Fitting an antibody to a charged helical surface

How does a protein grip a surface where acids and bases crowd around a few hydrophobic side chains? Burying a polar group costs it its water, and the partner must offer something in return. Our target is a helix-turn-helix transcriptional regulator from Lachnospiraceae, and our binder is an antibody Fv.

Target: MGCTAARIKQLRISKDETQKELAEAIGVSVMAVSKYENGLSVPSDDTKVKIARHYGVSVEWLFFKP

Starting binder: VH: QVQLVQSGAEVKKPGSSVKVSCKASGGTYRYSSTSWVRQAPGQGLEWMGWIFISSGIPNYAQKFQGRVIITADESSNTAYMELNSLKSEDTAVYYCAKLIVRYEDDSGDSSKEIRDIWGQGTMVTVSS VL: DIVLTQTPLSLPVSLGDQASISCRSSQSLLTVDGNNKLHWYLQKPGQSPKLLIYKASNRYSGVPDRFSGSGSGTDFTLKISRVEAEDLGVYFCSQSFQPSVVTFGAGTKLELK

Predicted structure:
Amino acid sequence: MGCTAARIKQLRISKDETQKELAEAIGVSVMAVSKYENGLSVPSDDTKVKIARHYGVSVEWLFFKP
Amino acid sequence: QVQLVQSGAEVKKPGSSVKVSCKASGGTYRYSSTSWVRQAPGQGLEWMGWIFISSGIPNYAQKFQGRVIITADESSNTAYMELNSLKSEDTAVYYCAKLIVRYEDDSGDSSKEIRDIWGQGTMVTVSS
Amino acid sequence: DIVLTQTPLSLPVSLGDQASISCRSSQSLLTVDGNNKLHWYLQKPGQSPKLLIYKASNRYSGVPDRFSGSGSGTDFTLKISRVEAEDLGVYFCSQSFQPSVVTFGAGTKLELK
Repeated sequence: MGCTAARIKQLRISKDETQKELAEAIGVSVMAVSKYENGLSVPSDDTKVKIARHYGVSVEWLFFKP
Repeated sequence: QVQLVQSGAEVKKPGSSVKVSCKASGGTYRYSSTSWVRQAPGQGLEWMGWIFISSGIPNYAQKFQGRVIITADESSNTAYMELNSLKSEDTAVYYCAKLIVRYEDDSGDSSKEIRDIWGQGTMVTVSS
Repeated sequence: DIVLTQTPLSLPVSLGDQASISCRSSQSLLTVDGNNKLHWYLQKPGQSPKLLIYKASNRYSGVPDRFSGSGSGTDFTLKISRVEAEDLGVYFCSQSFQPSVVTFGAGTKLELK
């Protein structure tokens, strides 16, 4: 699992959120969230911003830091 | 088991600053958040803000915006809270906490267990 | 911000009584997945708060079954079936509906008559 996929999953779990709850908050399908967390899809730039804002982290750290 | 151990009590003069540390021991909390909550004597709980240790990006309650600085050192599993321009009203016990988190195991698999972990508290007394 | 209103603020009891504490939220805490993001804590004198009930009705590990939580949306209740001396202290509700903000109620002091 890539760093970004693991980070998204761990942020969601640390806040005790379901994939459906995250999907609703960022305006995507539950399947999209599942794909992000399994490294099967990369979020769009708009979605990257929404995920980062939702958890109060930076886009750089979440998506671009190794 | 995971514990949060805070730095010791402090006595401060008005106008000064205080920095409280909160070290996580007994586990790895790379991707978990750490909150700061204070309680003045005989009063309720005030949430001050939080940080993900690994991100280094804090989030602050509006009341404390501009006065509080929350930081983290991932290598030592330590979070810090600094409160500036202290007033007597800032006399309180300051807690760090991991509020209702799921336990992360070493394999990367999520735990189903809920954890709610508080430090022992740090008394900060502000007096002239 | 979400406001949590607890009633009563003080609840005098005798040991063995049933006790009931209310928490009302200014907005619904029920998520699209059916989770109520409302939690209950007990703080005994000189101690940090301890989680009792999470997500409205789930007892935290080690919490006796005389504690129960109920409610959904905006109205929540904590009940103690038979109050023991160790149950005395201040009870707080909290919410985690907003992932980047936490709010606490003002507290309910459970004390002997």

Every structure here is predicted, and every binding verdict is computed from those structures, not measured. Numbering runs sequentially along each chain. Binder residues are marked heavy-chain or light-chain; all others are the target's. Each mutant is made from, and compared with, the template, our best design so far.

Q: Light-chain Asp33, in CDR-L1, hydrogen-bonds to the target's Thr18 and lies against Lys20 and Glu21. What does p.Asp33Glu do to binding strength?

A: Predicted strength is unaffected. Glutamate keeps the charge and the contacts, so the extra length apparently adds nothing.

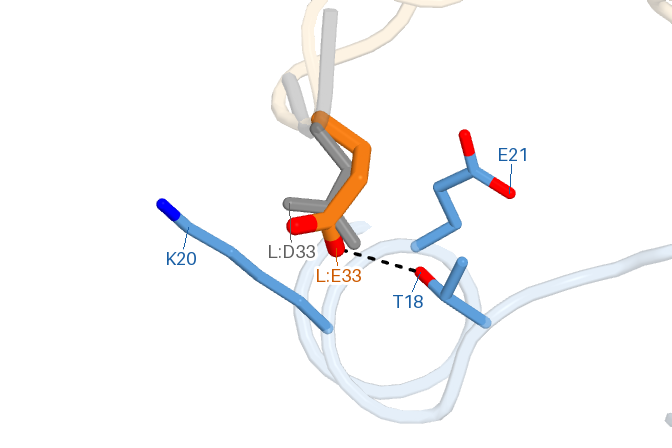
Light-chain p.Asp33Glu beside Thr18, Lys20 and Glu21, with the old side chain gray, the new orange and target residues blue. The close-ups each come from a single predicted structure, whose polar contacts are dashed; some don't hold up in repeat predictions, and the text doesn't count them.

Q: Heavy-chain Tyr31, in CDR-H1, rests on Gln10. Is p.Tyr31Asn a gain or a loss?

A: A wash, by prediction. Asparagine hydrogen-bonds to Gln10, perhaps making up for the missing ring.

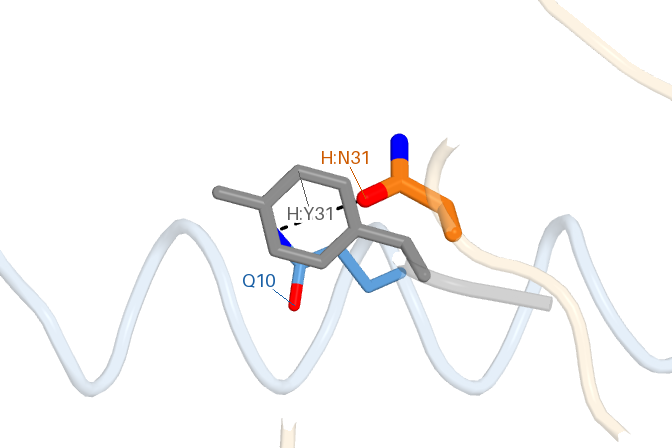
Heavy-chain p.Tyr31Asn beside Gln10, with the old binder laid onto the new pose.

Q: Heavy-chain Ser33 (CDR-H1) hydrogen-bonds to Lys15, heavy-chain Ser55 (CDR-H2) meets Val57 and Trp61, and light-chain Val32 (CDR-L1) touches Lys20, Glu21 and Glu24. Is heavy-chain p.Ser33Asn/p.Ser55Trp with light-chain p.Val32Asp affinity-enhancing, reducing or neutral?

A: Strongly affinity-reducing, as modelled. No reliable pose emerges, so new contacts cannot be read. Tryptophan may crowd the interface, or aspartate may repel the glutamates.

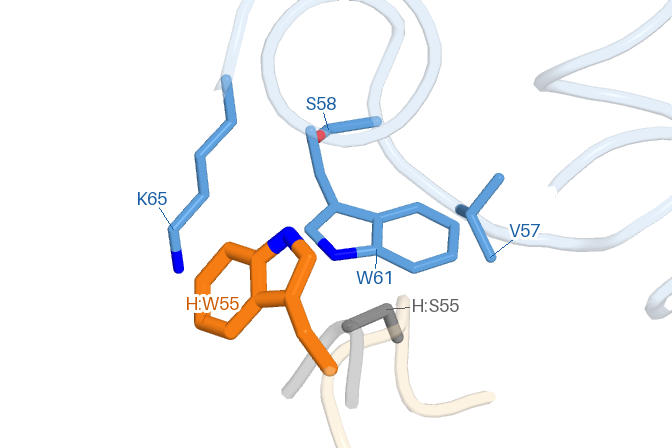
Heavy-chain p.Ser55Trp, laid onto the template's pose, near Val57 and Trp61.

Q: Heavy-chain Val101, in CDR-H3, only grazes Ser14. Should p.Val101Tyr bind worse than the template?

A: No, it is predicted to bind better, and it becomes the template. Tyrosine settles against Ser14, probably filling space that valine cannot reach. The gain comes even though heavy-chain Arg102 now approaches the similarly charged Arg12.

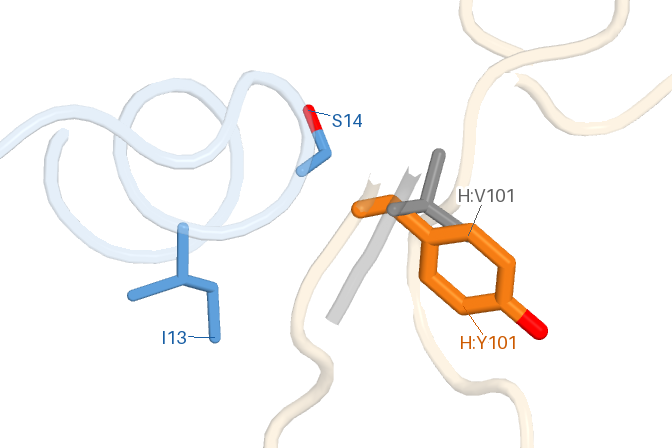
Heavy-chain p.Val101Tyr beside Ile13 and Ser14.

Q: The backbone of heavy-chain Ser54 (CDR-H2) hydrogen-bonds to Trp61. In CDR-H3, heavy-chain Tyr103 and Ser110 brush Ile13, the latter also Lys9. Light-chain Asp33 still bonds to Thr18. Does heavy-chain p.Ser54Asp/p.Tyr103Val/p.Ser110Thr with light-chain p.Asp33Thr leave binding intact?

A: Yes, predicted binding is essentially untouched, and the template stays. Heavy-chain Asp54 and Thr110 add packing against Trp61 and Ile13 respectively, while light-chain Thr33 bonds to Glu21 instead of Thr18. Gains and losses may cancel.

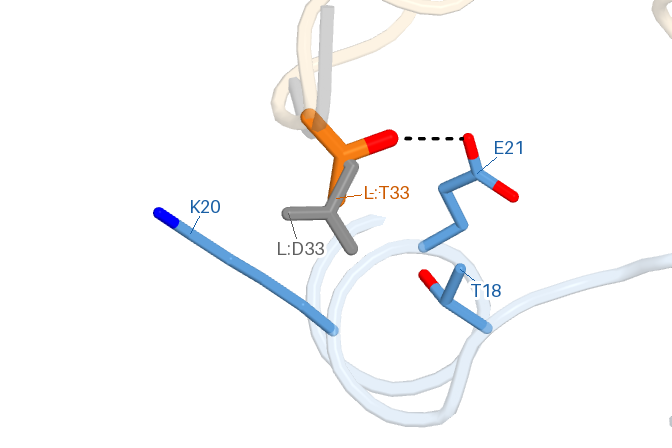
Light-chain p.Asp33Thr beside Thr18, Lys20 and Glu21.

Q: Heavy-chain Phe52 (CDR-H2) contacts Gln10, Leu11 and Trp61, and heavy-chain Ser54 bonds to Trp61. Heavy-chain Arg102 (CDR-H3) salt-bridges Asp16 and bonds to the backbones of Ile13 and Glu17. How does heavy-chain p.Phe52Tyr/p.Ser54Leu/p.Arg102Tyr affect binding strength?

A: Computed strength falls sharply. Heavy-chain Tyr102 offers Asp16 a hydrogen bond in place of the salt bridge, a plausible cost. However, the other mutations loosen contact with Gln10 and Trp61, so the blame may be shared.

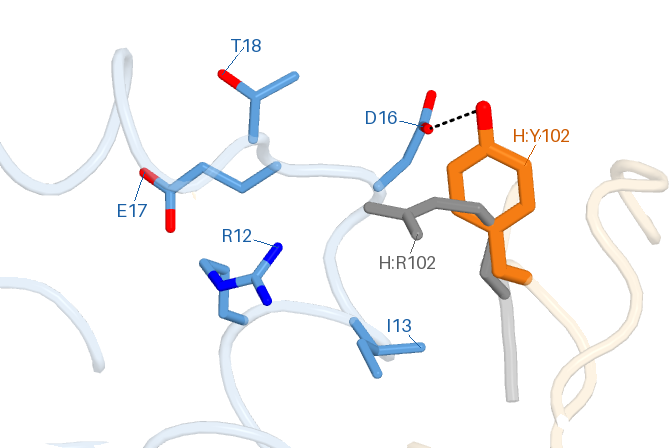
Heavy-chain p.Arg102Tyr beside Arg12, Ile13, Asp16 and Glu17.

Q: Heavy-chain Phe52 has those same contacts, while heavy-chain Pro58 (CDR-H2) has no lasting ones. Light-chain Asp33 bonds to Thr18, close to acidic Glu21. Is heavy-chain p.Phe52Ile/p.Pro58Lys with light-chain p.Asp33Ser a gain or a loss?

A: A predicted gain, and all three mutations carry forward. Serine keeps the Thr18 bond without placing a negative charge beside Glu21, which may help, although the earlier threonine mutant also removes that charge without benefit. Isoleucine only skims Leu11 and Val57, and lysine finds no steady partner. Heavy-chain Tyr31 gains Arg7 and Trp61 as other contacts rearrange, so no single mutation earns the credit.

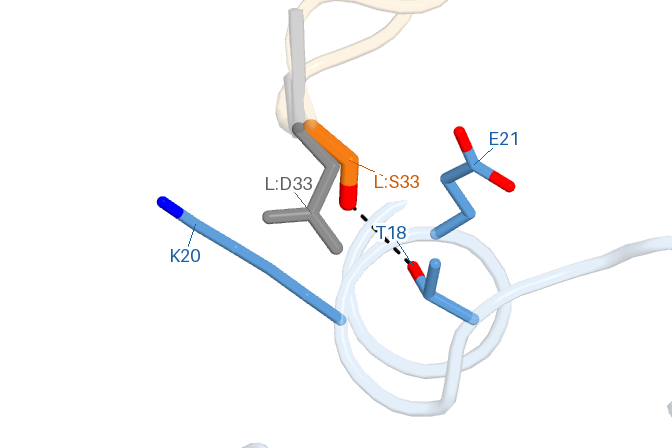
Light-chain p.Asp33Ser beside Thr18, Lys20 and Glu21.

Q: Heavy-chain Ser33 now just brushes Lys15, heavy-chain Leu99 and Ser111 (CDR-H3) lack steady contacts, and light-chain Asn35 (CDR-L1) hydrogen-bonds to Glu21. How would you categorise heavy-chain p.Ser33Thr/p.Leu99Gln/p.Ser111Met with light-chain p.Asn35Asp?

A: Affinity-enhancing in the model, making this the template. The pose shifts, and Ser14 gains hydrogen bonds with heavy-chain Thr33 and the backbone of heavy-chain Ser32. The methionine grazes Asp16, and the glutamine has no steady contact. Light-chain Asp35 sits near Glu21, acid beside acid, so the new bonds may be outweighing a local penalty.

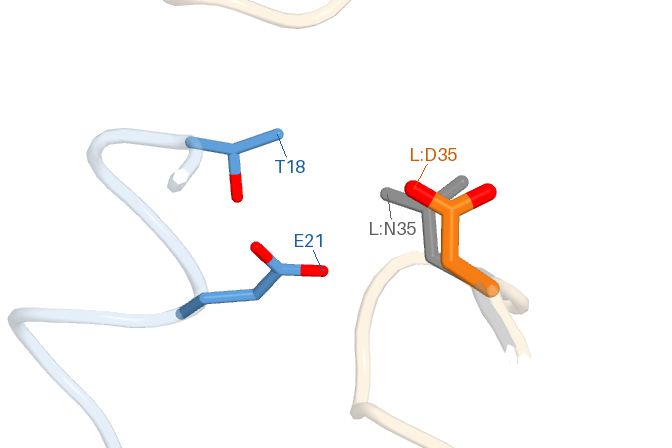
Light-chain p.Asn35Asp beside Thr18 and Glu21.

Q: In CDR-H1, heavy-chain Arg30 skims Gln10 and heavy-chain Ser32 bonds to Ser14. Light-chain Val32 touches Lys20, Glu21 and Glu24, while light-chain Pro99 (CDR-L3) nestles among Lys15, Glu17, His54 and Tyr55. Should heavy-chain p.Arg30Tyr/p.Ser32Tyr with light-chain p.Val32Asp/p.Pro99Lys bind worse?

A: Yes, it is expected to bind worse. The lysine preserves proline's contacts and heavy-chain Tyr30 engages Gln10, but heavy-chain Tyr32 loses the Ser14 bond and light-chain Asp32 faces acidic Glu24. Those two changes seem the likelier costs.

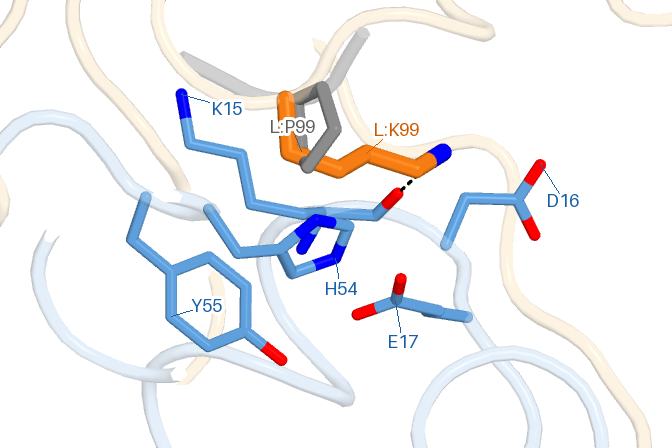
Light-chain p.Pro99Lys beside Lys15, Glu17, His54 and Tyr55.

Q: In CDR-H3, heavy-chain Asp106 salt-bridges Lys9, heavy-chain Ser107 bonds through its backbone to Arg12 and Gln19, and heavy-chain Gly108 grazes Arg12 and Thr18. Light-chain Ser33 bonds to Thr18. Does binding survive heavy-chain p.Asp106Ser/p.Ser107Asp/p.Gly108Ser with light-chain p.Ser33Asn?

A: Yes, it is predicted to be about the same, so the template stands. Heavy-chain Asp107 takes over the Lys9 salt bridge, which may cushion the loss of the Gln19 and Thr18 bonds.

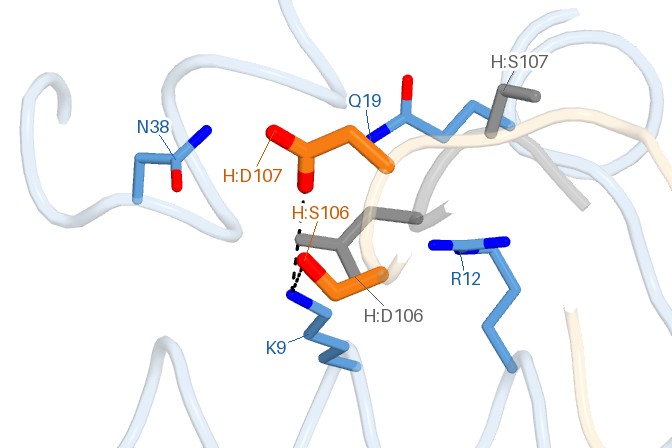
Heavy-chain p.Asp106Ser/p.Ser107Asp beside Lys9, Arg12 and Gln19.

Q: Heavy-chain Ile52 now lies against Gln10 and Leu11, and heavy-chain Tyr101 against Ser14 and Asp16. Heavy-chain Met111 brushes Asp16, and light-chain Ser33 bonds to Thr18. What is the impact of heavy-chain p.Ile52Phe/p.Tyr101Val/p.Met111Ser with light-chain p.Ser33Asp?

A: Modelled binding strength decreases. The valine loses touch with the target, both CDR-H1 bonds to Ser14 disappear, and an acid returns beside Glu21. Losing the tyrosine probably matters, since it helps when introduced alone.

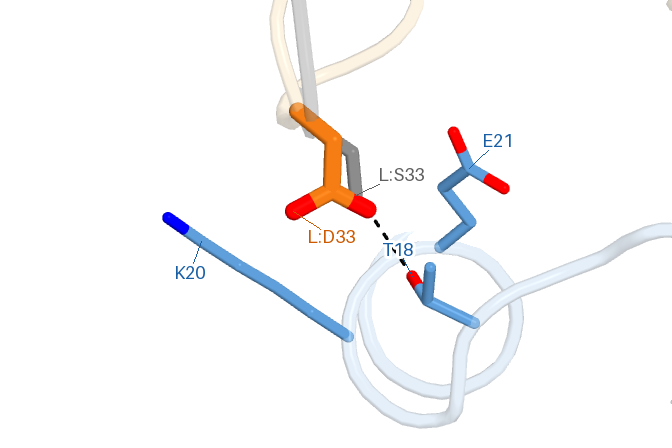
Light-chain p.Ser33Asp beside Thr18, Lys20 and Glu21.

Q: Heavy-chain Ser32 bonds to Ser14, heavy-chain Lys58 skims Gly56 and Val57, and light-chain Ser100 (CDR-L3) rests on Tyr55. Is heavy-chain p.Ser32Thr/p.Lys58Ile with light-chain p.Ser100Val a gain or a loss?

A: A loss, by prediction. Valine keeps the Tyr55 contact, but isoleucine has no steady partner and both Ser14 bonds vanish again. Perhaps even threonine's extra methyl group disturbs the fit of CDR-H1.

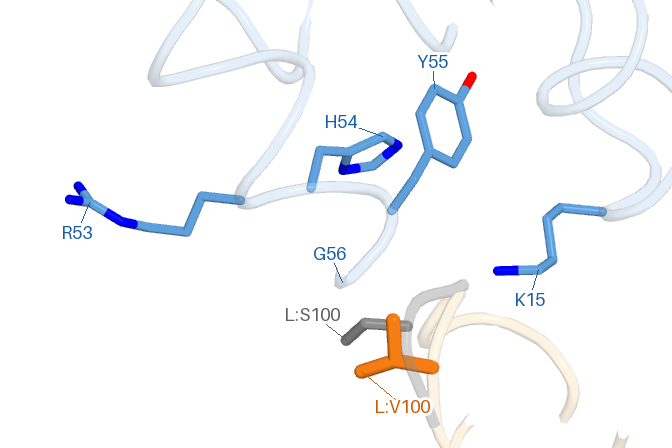
Light-chain p.Ser100Val beside His54, Tyr55 and Gly56.

Q: Heavy-chain Ser54 now hydrogen-bonds to Gln10. Does p.Ser54Thr enhance affinity, reduce it or neither?

A: It is computed to be affinity-neutral. Threonine keeps the hydroxyl and the bond, apparently with room for its methyl group.

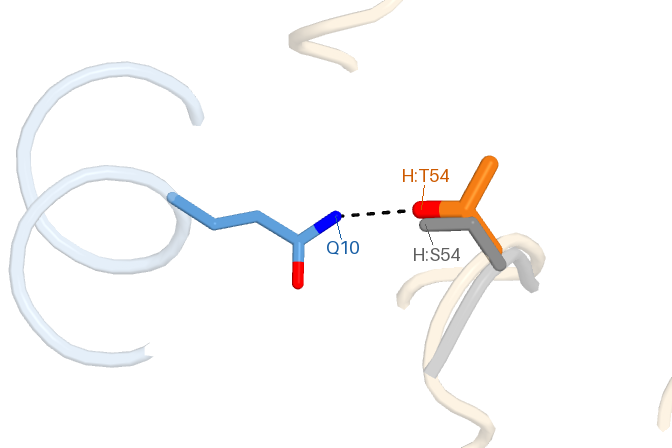
Heavy-chain p.Ser54Thr beside Gln10.

Q: Heavy-chain Ile52 meets Gln10 and Leu11, heavy-chain Lys58 skims Gly56 and Val57, and heavy-chain Tyr101 covers Ser14 and Asp16. Light-chain Val102 (CDR-L3) has no steady contact. Should heavy-chain p.Ile52Phe/p.Lys58Pro/p.Tyr101Val with light-chain p.Val102Tyr bind worse than the template?

A: Yes, far worse in the prediction. Phenylalanine reaches Trp61, but valine touches Ile13 and Asp16 without Ser14, and heavy-chain Thr33 and Ser54 lose their hydrogen bonds. A looser hold on that helix is a likely cause. Light-chain Tyr102 stays off the target, so contacts leave its role unexplained.

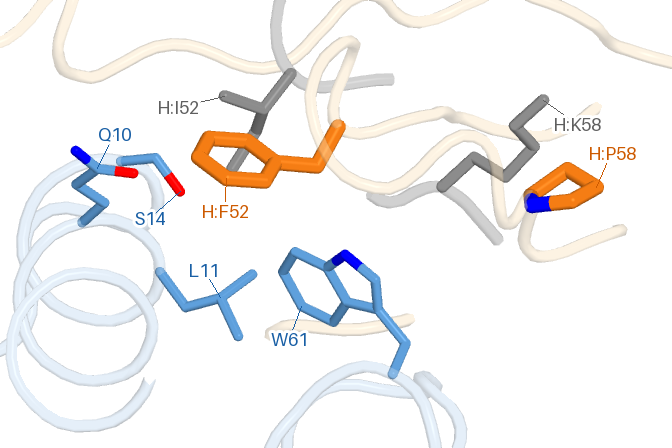
Heavy-chain p.Ile52Phe/p.Lys58Pro with Gln10, Leu11, Ser14 and Trp61.

Q: Heavy-chain Tyr31 leans on Gln10 and Ile13. Does p.Tyr31Phe leave binding intact?

A: Yes, essentially untouched as modelled, and the template stays. Phenylalanine keeps both contacts, suggesting the hydroxyl is dispensable.

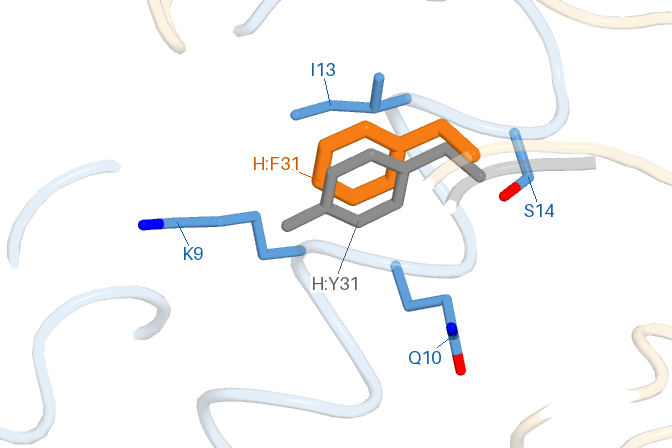
Heavy-chain p.Tyr31Phe beside Gln10 and Ile13.

Q: Heavy-chain Tyr31 and Ser32 together hold Gln10, Ile13 and Ser14. Heavy-chain Ile57 (CDR-H2) sits among Arg7, Leu11, Val57 and Trp61, while heavy-chain Tyr103 covers Ile13 and bonds to Asp16. What does heavy-chain p.Tyr31Asn/p.Ser32Leu/p.Ile57Tyr/p.Tyr103Glu do to binding strength?

A: Predicted strength decreases. The new tyrosine keeps the hydrophobic patch, but leucine and glutamate disengage and asparagine makes only glancing contact. A new salt bridge from heavy-chain Asp105 to Arg12 apparently cannot compensate.

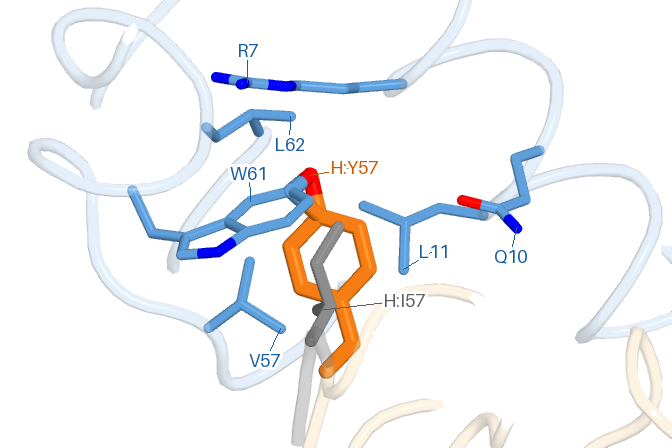
Heavy-chain p.Ile57Tyr beside Arg7, Leu11, Val57, Trp61 and Leu62.

The best design overall carries heavy-chain p.Ser33Thr/p.Phe52Ile/p.Pro58Lys/p.Leu99Gln/p.Val101Tyr/p.Ser111Met and light-chain p.Asp33Ser/p.Asn35Asp. It is predicted to bind far better than the start, with a confidently modelled interface.

Final binder: VH: QVQLVQSGAEVKKPGSSVKVSCKASGGTYRYSTTSWVRQAPGQGLEWMGWIIISSGIKNYAQKFQGRVIITADESSNTAYMELNSLKSEDTAVYYCAKQIYRYEDDSGDSMKEIRDIWGQGTMVTVSS VL: DIVLTQTPLSLPVSLGDQASISCRSSQSLLTVSGDNKLHWYLQKPGQSPKLLIYKASNRYSGVPDRFSGSGSGTDFTLKISRVEAEDLGVYFCSQSFQPSVVTFGAGTKLELK

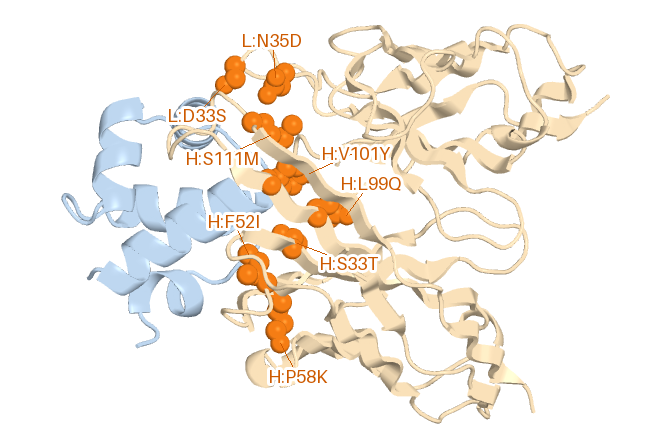
The final complex, with the target pale blue, the binder pale orange and side chains that differ from the start as orange spheres.

So what does this target want? The predictions favor a close hold on the stretch from Gln10 to Asp16. Tyrosine at heavy-chain 101, against Ser14, is the only gain traced to a single mutation. Serine and threonine at heavy-chain 32 and 33 hydrogen-bond to that same residue, rings at heavy-chain 31 and 103 cover Ile13, and small hydroxyl side chains at heavy-chain 54 and 55 meet Gln10. Hydrophobic heavy-chain Trp50, Ile52 and Ile57 gather around Leu11.

Around this core, the favored design pairs charges: a CDR-H3 acid with Lys9, light-chain Lys55 with Asp16, and light-chain Lys37 with Glu21. A small neutral polar residue at light-chain 33 faces Thr18, and light-chain Pro99 fits between Lys15 and Tyr55.

The predictions argue against enlarging heavy-chain Ser32, returning heavy-chain Tyr101 to valine, or replacing light-chain Val32 with an acid, though each of these warnings draws on mutants with several changes. Extra contacts alone promise little, and a locally awkward charge can ride along in a mutant whose predicted binding improves.